A binder to this site had to reconcile two kinds of chemistry: exposed nonpolar side chains that invited burial, and a mixed patch of glutamates and arginines that would need polar partners if shielded from water. The target was a bacterial protein of the arginase/agmatinase/formiminoglutamate hydrolase family, or possibly one domain of it, and the binder was an antibody Fv. Every structure and binding effect described here was computed, and none was measured.

Target sequence: MDTVRLQGRLICRDSQEAAIVAAHLPQQIELTRAEPGCISFAVDATEDPLVWTVDEEFEDAASFRAHQERVRDSDWGRATERIERAYTIDGL

Starting Fv: VH: QVQLVQSGAEVKKPGASVKVSCKASGYTFTDYKMHWVRQAPGQGLEWMGYILPHIGFTNYHQNFKDRVTMTRDTSISTAYMELSRLRSDDTAVYYCARDLTPTSLYAGMGPWGQGTTVTVSS VL: DIVMSQSPSSLSASVGDRVTITCKSSQSLDLFLFRYIRLAWYQQKPGKSPKLLIYWVDNLASGVPDRFSGSGSGTDFTLTISSLQPEDFATYYCQQSVLGVTFGQGTKLEIK

Computed backbone of the complex, before any changes:
Amino acid sequence: MDTVRLQGRLICRDSQEAAIVAAHLPQQIELTRAEPGCISFAVDATEDPLVWTVDEEFEDAASFRAHQERVRDSDWGRATERIERAYTIDGL
Amino acid sequence: QVQLVQSGAEVKKPGASVKVSCKASGYTFTDYKMHWVRQAPGQGLEWMGYILPHIGFTNYHQNFKDRVTMTRDTSISTAYMELSRLRSDDTAVYYCARDLTPTSLYAGMGPWGQGTTVTVSS
Amino acid sequence: DIVMSQSPSSLSASVGDRVTITCKSSQSLDLFLFRYIRLAWYQQKPGKSPKLLIYWVDNLASGVPDRFSGSGSGTDFTLTISSLQPEDFATYYCQQSVLGVTFGQGTKLEIK
């Protein structure tokens, strides 16, 4: 089974971007964990208030692609679009 | 006028370290990612990683993560790249290059520094 | 890493010719959470730093002549020079920045 795993960091420019992440994150977690094929989804604060860790796992490439499409059109996607993402993806 | 001016050429022995500087002018240094890219003689471009100058966050290519350290000094608008445990195949021109735009909406790299030749020979 | 494969590796052409260079990625570049396809083209002359020509597939960088154009989607991308000028003889690189950054191996464009 080829699961897809995304790991990395969200790196905010300032406290305004960090506040946007914090405000939208609860709904993003709820919606992502409800998606078919989502094995796990975690976004956690770090000691740096501008930096968050991201760890996501999906059953296959199709479920990961469906996730990406939903996020692109979501409130989370629009609100966090300009925030730096330093990610790796395994299993694609 | 935006400029990236790098430190001069270096000759090193295997096992040594090199630290290349890249001084930025003409823009707000902390607003833009700074990349490091190298080019071995007669070869293509190889991305080494980037630094976000505002907080010092770094993202290294896996081939370099054990040997490279990227830093910056925001008081003098200067980025640094240090490569340790040098081998002969680290002989290359090393470039700093700024993101074109100040956001995560990546649009390529420009401007580039003039390059720093590092020669590693026994 | 996303591998970027350029074709051809080298090319001879005359002033005035129409030239195309292709770049193929090992994965689709338009499947991720980005508004723009993060594909760029660079020109490099011997002894000089690379110069950005095109970003987001088809946007000309400032100061780049309109004889340069880009196109493509998915895994297949093309740089076109509509009427080759003497100053266009150089090596050309494509680059993705969807997952990290990788460059194509380069295409050397020489005078015939």

Below, H: and L: mark the antibody's heavy and light chains, each numbered sequentially, and unprefixed residues are the target's. At the start, H:K33 and H:Y50 converged on E84, CDR-H2 covered the strand residue I11, and CDR-H3 lay against R82. The light chain reached E81, I89 and the helix bearing Q68. Each step altered the incumbent, the best design so far, and was judged against it.

The first step made the substitution L:F32->Y in CDR-L1, where the phenylalanine rested against I89. Predicted binding was essentially unchanged, and the starting design remained the incumbent. The tyrosine kept I89 and added packing and a backbone hydrogen bond to Q68, apparently to no net advantage.

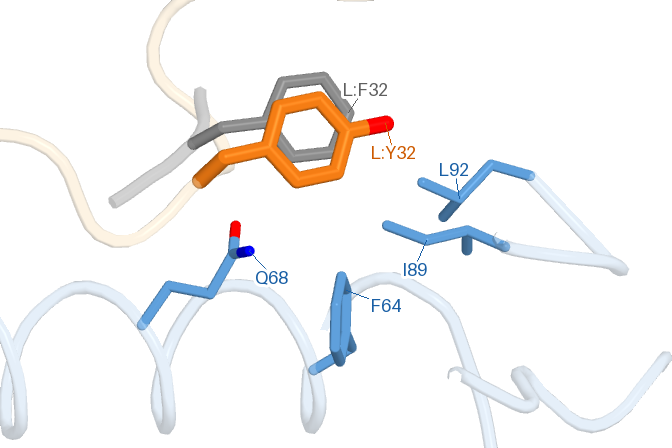
L:F32->Y near F64, Q68, I89 and L92, with the old side chain gray, the new one orange and target residues blue. In every panel, a dashed line is a polar contact in that particular model; a bond that most other predictions lack is treated as absent in the text.

H:L52->Y put an aromatic ring in place of a CDR-H2 leucine that lay on I11. The variant ranked about level and was set aside. Tyrosine reached both I11 and E84, and CDR-H3 gained contacts with R82, but the backbone of L:L31 lost its hydrogen bond to Q68. These changes may have offset one another.

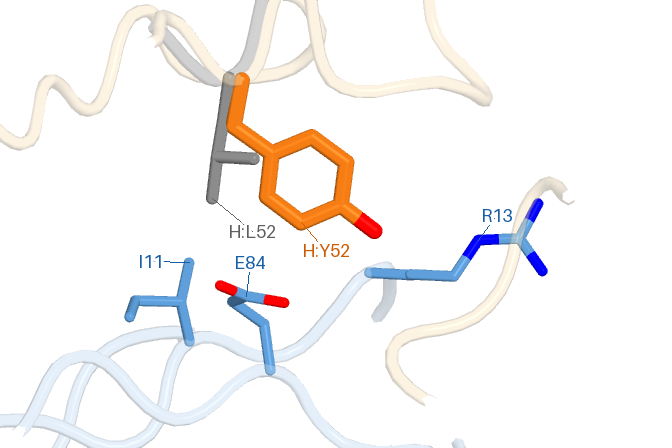
H:L52->Y beside I11, R13 and E84.

The third step combined H:K33->N and H:L105->N. The CDR-H1 lysine had lain against E84 in a salt bridge, while the CDR-H3 leucine had leaned on R82. The pair was predicted to weaken binding. H:N33 hydrogen-bonded to R13 instead, H:N105 found no steady partner, and L:F32 shifted from I89 to E69. Losing the charge pair was a plausible cost, though this step could not apportion the blame.

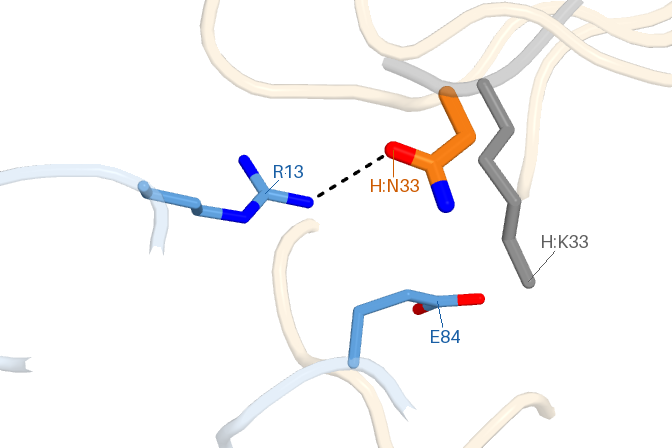
H:K33->N with R13 and E84.

H:S104->G removed a CDR-H3 side chain that touched E84 and hydrogen-bonded to the backbone of R82. Predicted binding improved, and the variant became the incumbent. Glycine now bonded to R82 main chain to main chain. Because it can adopt backbone angles that are costly for other residues, it may have let the loop settle more comfortably against the target.

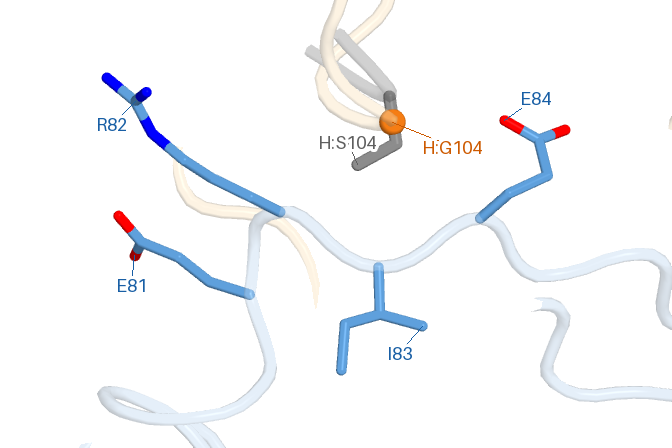
H:S104->G alongside E81, R82, I83 and E84.

Next came H:H54->Y with H:L105->Y. The histidine, in CDR-H2, had hydrogen-bonded to the backbone of C12 and rested on R13, and the leucine had covered E81 and R82. This design ranked lower. H:Y54 kept R13 but not the bond to C12. Although H:Y105 hydrogen-bonded to R82, the backbone bonds from H:P102 to R13 and H:G104 to R82 disappeared, suggesting that the added bulk had displaced CDR-H3.

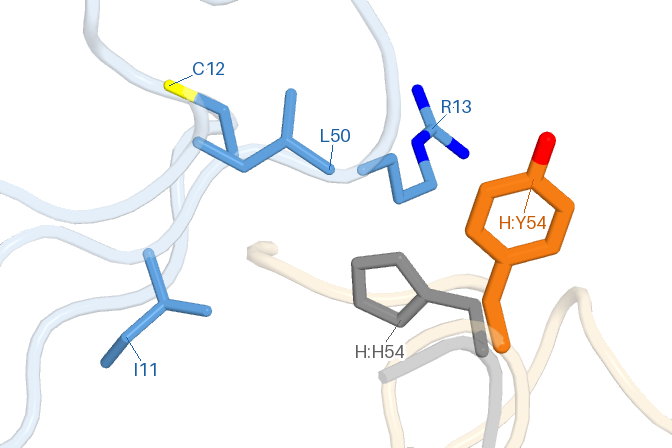
H:H54->Y near I11, C12, R13 and L50.

H:I55->V shortened a CDR-H2 residue that only grazed I11, D48, L50 and V51. The result was a predicted loss. Valine still brushed I11 and L50, while H:K33 and H:Y106 gained packing against E84. Isoleucine may have filled the edge of the interface better, but contacts so faint did not readily explain the outcome.

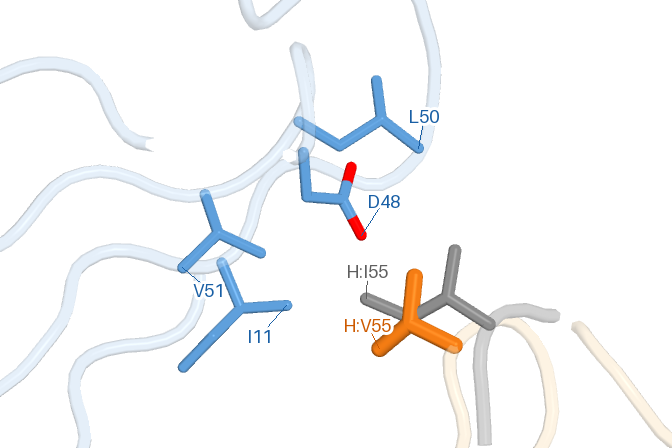
H:I55->V among I11, D48, L50 and V51.

The seventh step paired H:H54->N, at the histidine that engaged C12 and R13, with L:R35->Y, at a CDR-L1 arginine that formed a salt bridge with E81. Predicted binding was reduced. Asparagine stayed against R13 and bonded to its backbone instead of that of C12, whereas tyrosine scarcely reached E81. The missing salt bridge probably mattered, although the altered hydrogen bond could also have contributed.

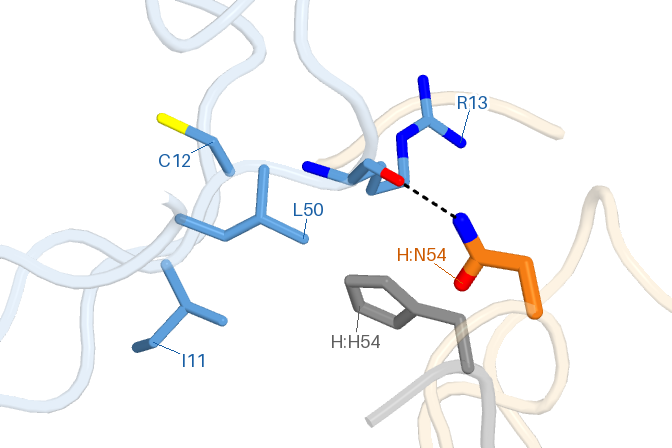
H:H54->N beside I11, C12, R13 and L50.

H:Y50->F and H:F57->D changed two CDR-H2 aromatics together. The tyrosine had hydrogen-bonded to E84, and the phenylalanine had spread across R9, I11 and A86. The variant ranked below the incumbent. H:F50, lacking the hydroxyl, made only glancing contact with E84. H:D57 formed a salt bridge with R9 and kept I11 but lost A86. The new ion pair seemingly could not repay the combined loss of a hydrogen bond and a broad nonpolar face.

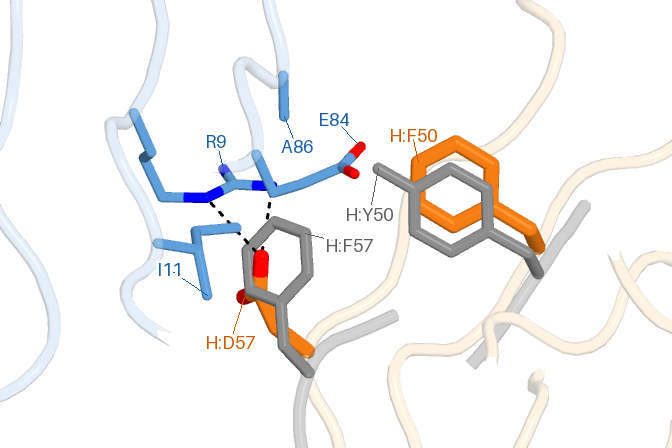
H:F57->D and H:Y50->F with R9, I11, E84 and A86.

In the ninth step, H:L52->I altered the leucine on I11, and H:L105->Y the leucine on E81 and R82. Together they were predicted to weaken binding. Isoleucine left I11 for E84, while tyrosine kept both of its predecessor's partners. H:H54 switched its hydrogen bond from C12 to R13, and H:P102 lost its own to R13. The C12 and H:P102 bonds had also vanished in the earlier variant containing H:Y105, which cast suspicion on the tyrosine without isolating it.

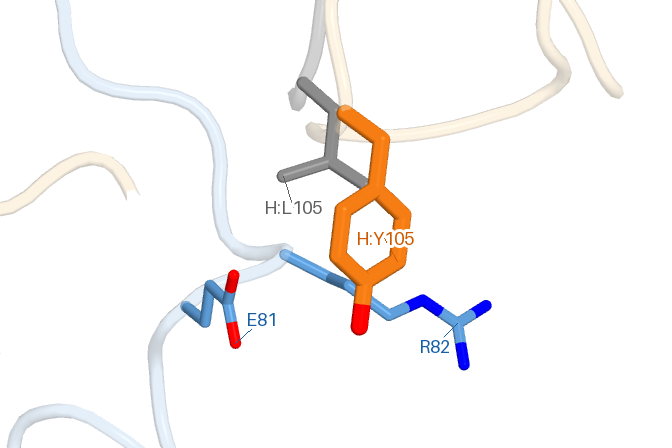
H:L105->Y against E81 and R82.

H:H54->E and H:P102->W both concerned the target loop holding C12 and R13. The histidine had contacted both residues, and the CDR-H3 proline had accepted a hydrogen bond from R13 through its backbone. A predicted loss followed. Glutamate hardly touched R13 despite its complementary charge, and tryptophan merely skimmed R13 and R82. The two lost hydrogen bonds offered the likeliest explanation.

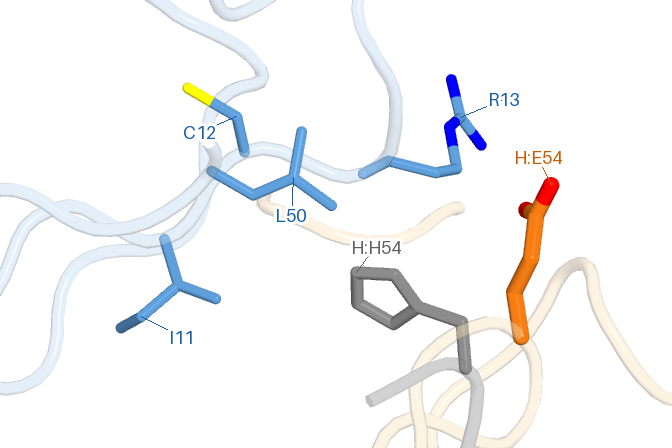
H:H54->E near I11, C12, R13 and L50.

H:F57->Y added a single hydroxyl to the ring lying over R9, I11 and A86. Predicted binding fell. Tyrosine retained R9 and I11 but no longer met A86, perhaps because the ring had to shift to give its polar tip room or access to water.

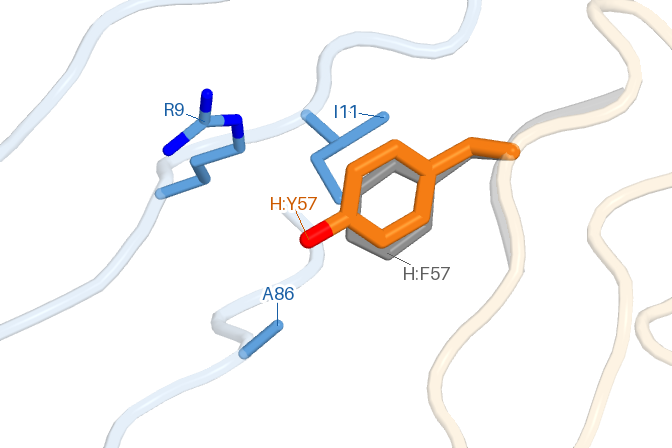
H:F57->Y over R9, I11 and A86.

L:L33->G stripped the side chain from a CDR-L1 leucine that rested on V71. This substitution was predicted to strengthen binding, and it joined H:G104 in the incumbent. The glycine itself only brushed R72, but its neighbour L:F32 gained contact with the target's L6. The benefit was probably indirect, with a less bulky, more flexible loop seating the adjacent residue better.

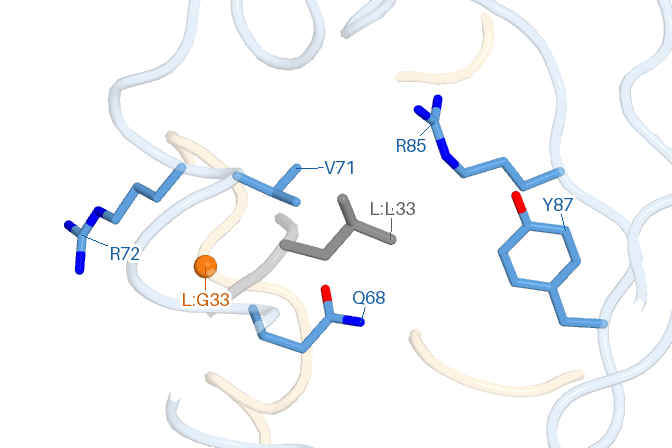
L:L33->G with Q68, V71, R72, R85 and Y87.

L:Y36->H exchanged a CDR-L1 residue that had no stable contact with the target. Predicted binding stayed about the same, and the incumbent stood. Histidine was equally detached. Elsewhere L:R35 gained a backbone hydrogen bond to E81 while H:G104 lost its bond to R82, possibly an even trade.

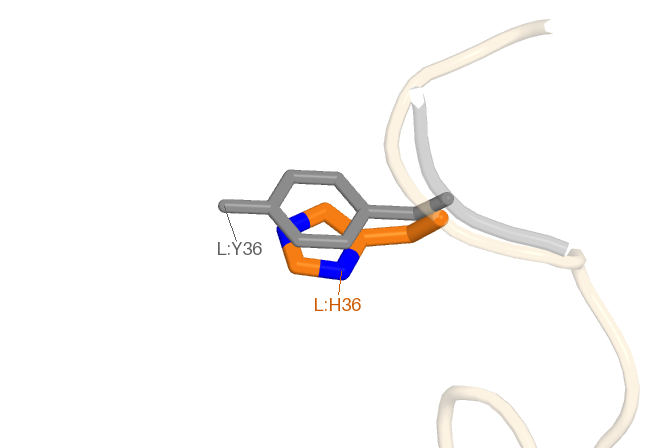
L:Y36->H, with no target residue near enough to be drawn.

The fourteenth step tested H:K33->N alone, replacing the lysine that lay against E84 and paired with its charge. The design ranked lower. Asparagine hydrogen-bonded to E84, and no other contacts changed. A short neutral amide thus appeared to be a poor substitute for a long cation at this carboxylate, consistent with the third step.

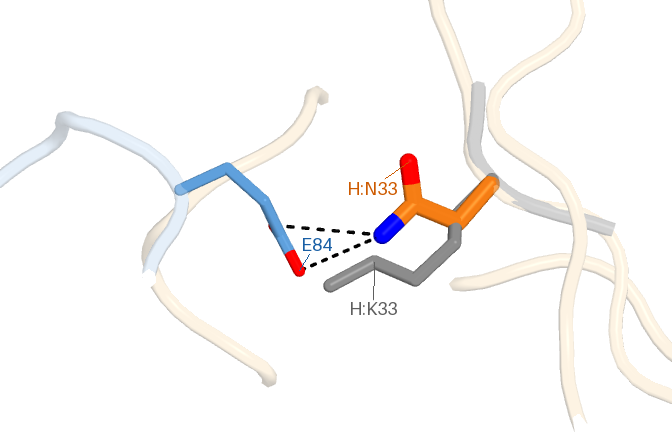
H:K33->N facing E84.

H:Y106->F took the hydroxyl from a CDR-H3 tyrosine that touched E84 and hydrogen-bonded both to it and to the backbone of R85. There was no appreciable change in predicted binding, so the substitution was not kept. Phenylalanine made no lasting target contact. The tyrosine's bonds may therefore have been worth little more than the bonds to water that they replaced.

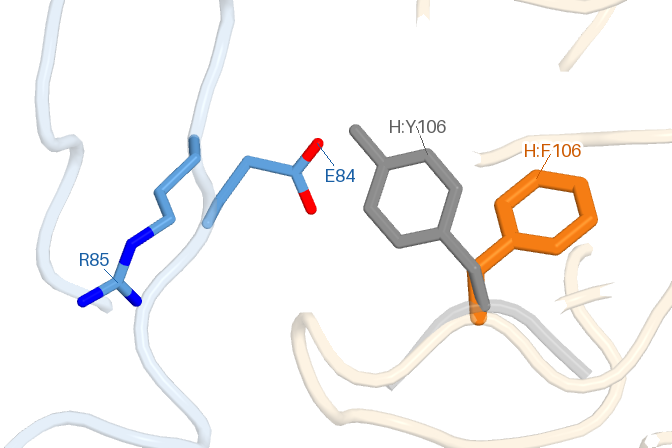
H:Y106->F beside E84 and R85.

H:Y106->D replaced the same tyrosine, accompanied by L:F32->L at a ring that by then touched the target's L6, Q68, Y87 and I89. The pair brought a predicted gain, and both entered the incumbent. L:L32 settled against F64 and I89, while H:D106 sat near the like charge of E84. A better nonpolar fit for leucine may have outweighed that repulsion, but neither substitution was tested alone, and the contacts revealed no benefit from the aspartate.

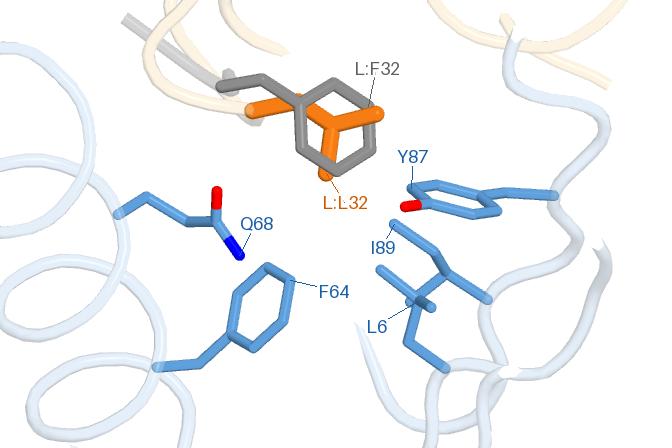
L:F32->L among the target's L6, F64, Q68, Y87 and I89.

H:F57->Y was then combined with L:L31->I. The phenylalanine still covered R9, I11 and A86, and the CDR-L1 leucine touched F64, I89 and L92. Predicted binding was reduced. Tyrosine again lost A86, isoleucine held only L92, and the backbone bonds of H:P102 and H:G104 disappeared. Since H:F57->Y had already ranked lower alone, any further cost from the β-branched isoleucine was plausible but unproven.

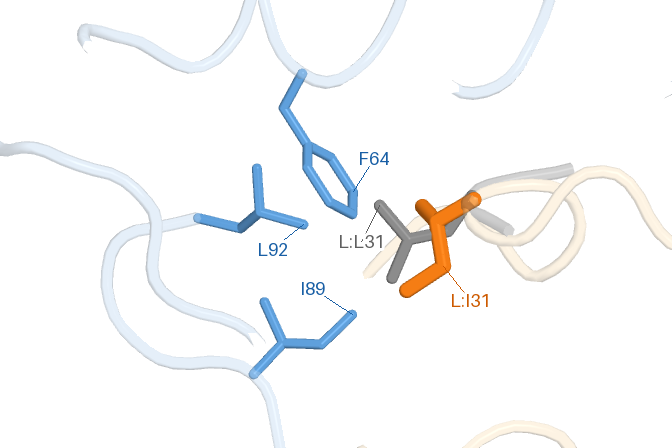
L:L31->I near F64, I89 and L92.

The best design overall came from the sixteenth step and carried H:S104->G, H:Y106->D, L:F32->L and L:L33->G. It ranked far higher than the start in predicted binding, and its interface was modelled with confidence.

Final Fv: VH: QVQLVQSGAEVKKPGASVKVSCKASGYTFTDYKMHWVRQAPGQGLEWMGYILPHIGFTNYHQNFKDRVTMTRDTSISTAYMELSRLRSDDTAVYYCARDLTPTGLDAGMGPWGQGTTVTVSS VL: DIVMSQSPSSLSASVGDRVTITCKSSQSLDLLGFRYIRLAWYQQKPGKSPKLLIYWVDNLASGVPDRFSGSGSGTDFTLTISSLQPEDFATYYCQQSVLGVTFGQGTKLEIK

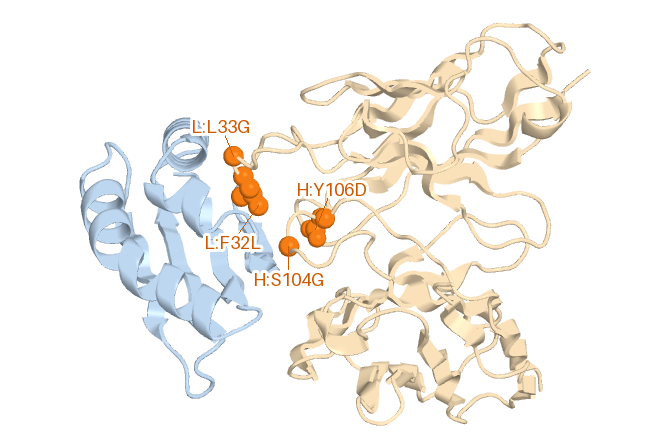
The whole final complex, with the target pale blue, the binder pale orange and side chains that differ from the start as orange spheres.

Taken together, the predictions favored a binder that met the charged patch with specific partners and covered the nonpolar surfaces with closely fitting side chains. The clearest preferences were for lysine at H:33 against E84, phenylalanine at H:57 across R9, I11 and A86, and isoleucine over valine at H:55. Leucines at H:52, H:105, L:31 and L:32 covered I11, the E81–R82 segment and the F64–I89 patch, while H:Y50, H:H54 and L:R35 supplied polar partners for E84, the C12 backbone and E81. The case for these residues rested on paired substitutions and was less certain.

The predictions also favored glycine at H:104 and L:33, where room for the loop seemed to count for more than a side-chain contact. They disfavored neutralizing H:K33, making H:57 polar, and the combinations that disturbed the hydrogen bonds to C12 and R13, and they gave no reward to designs that traded an established fit for an acidic residue near R9 or R13.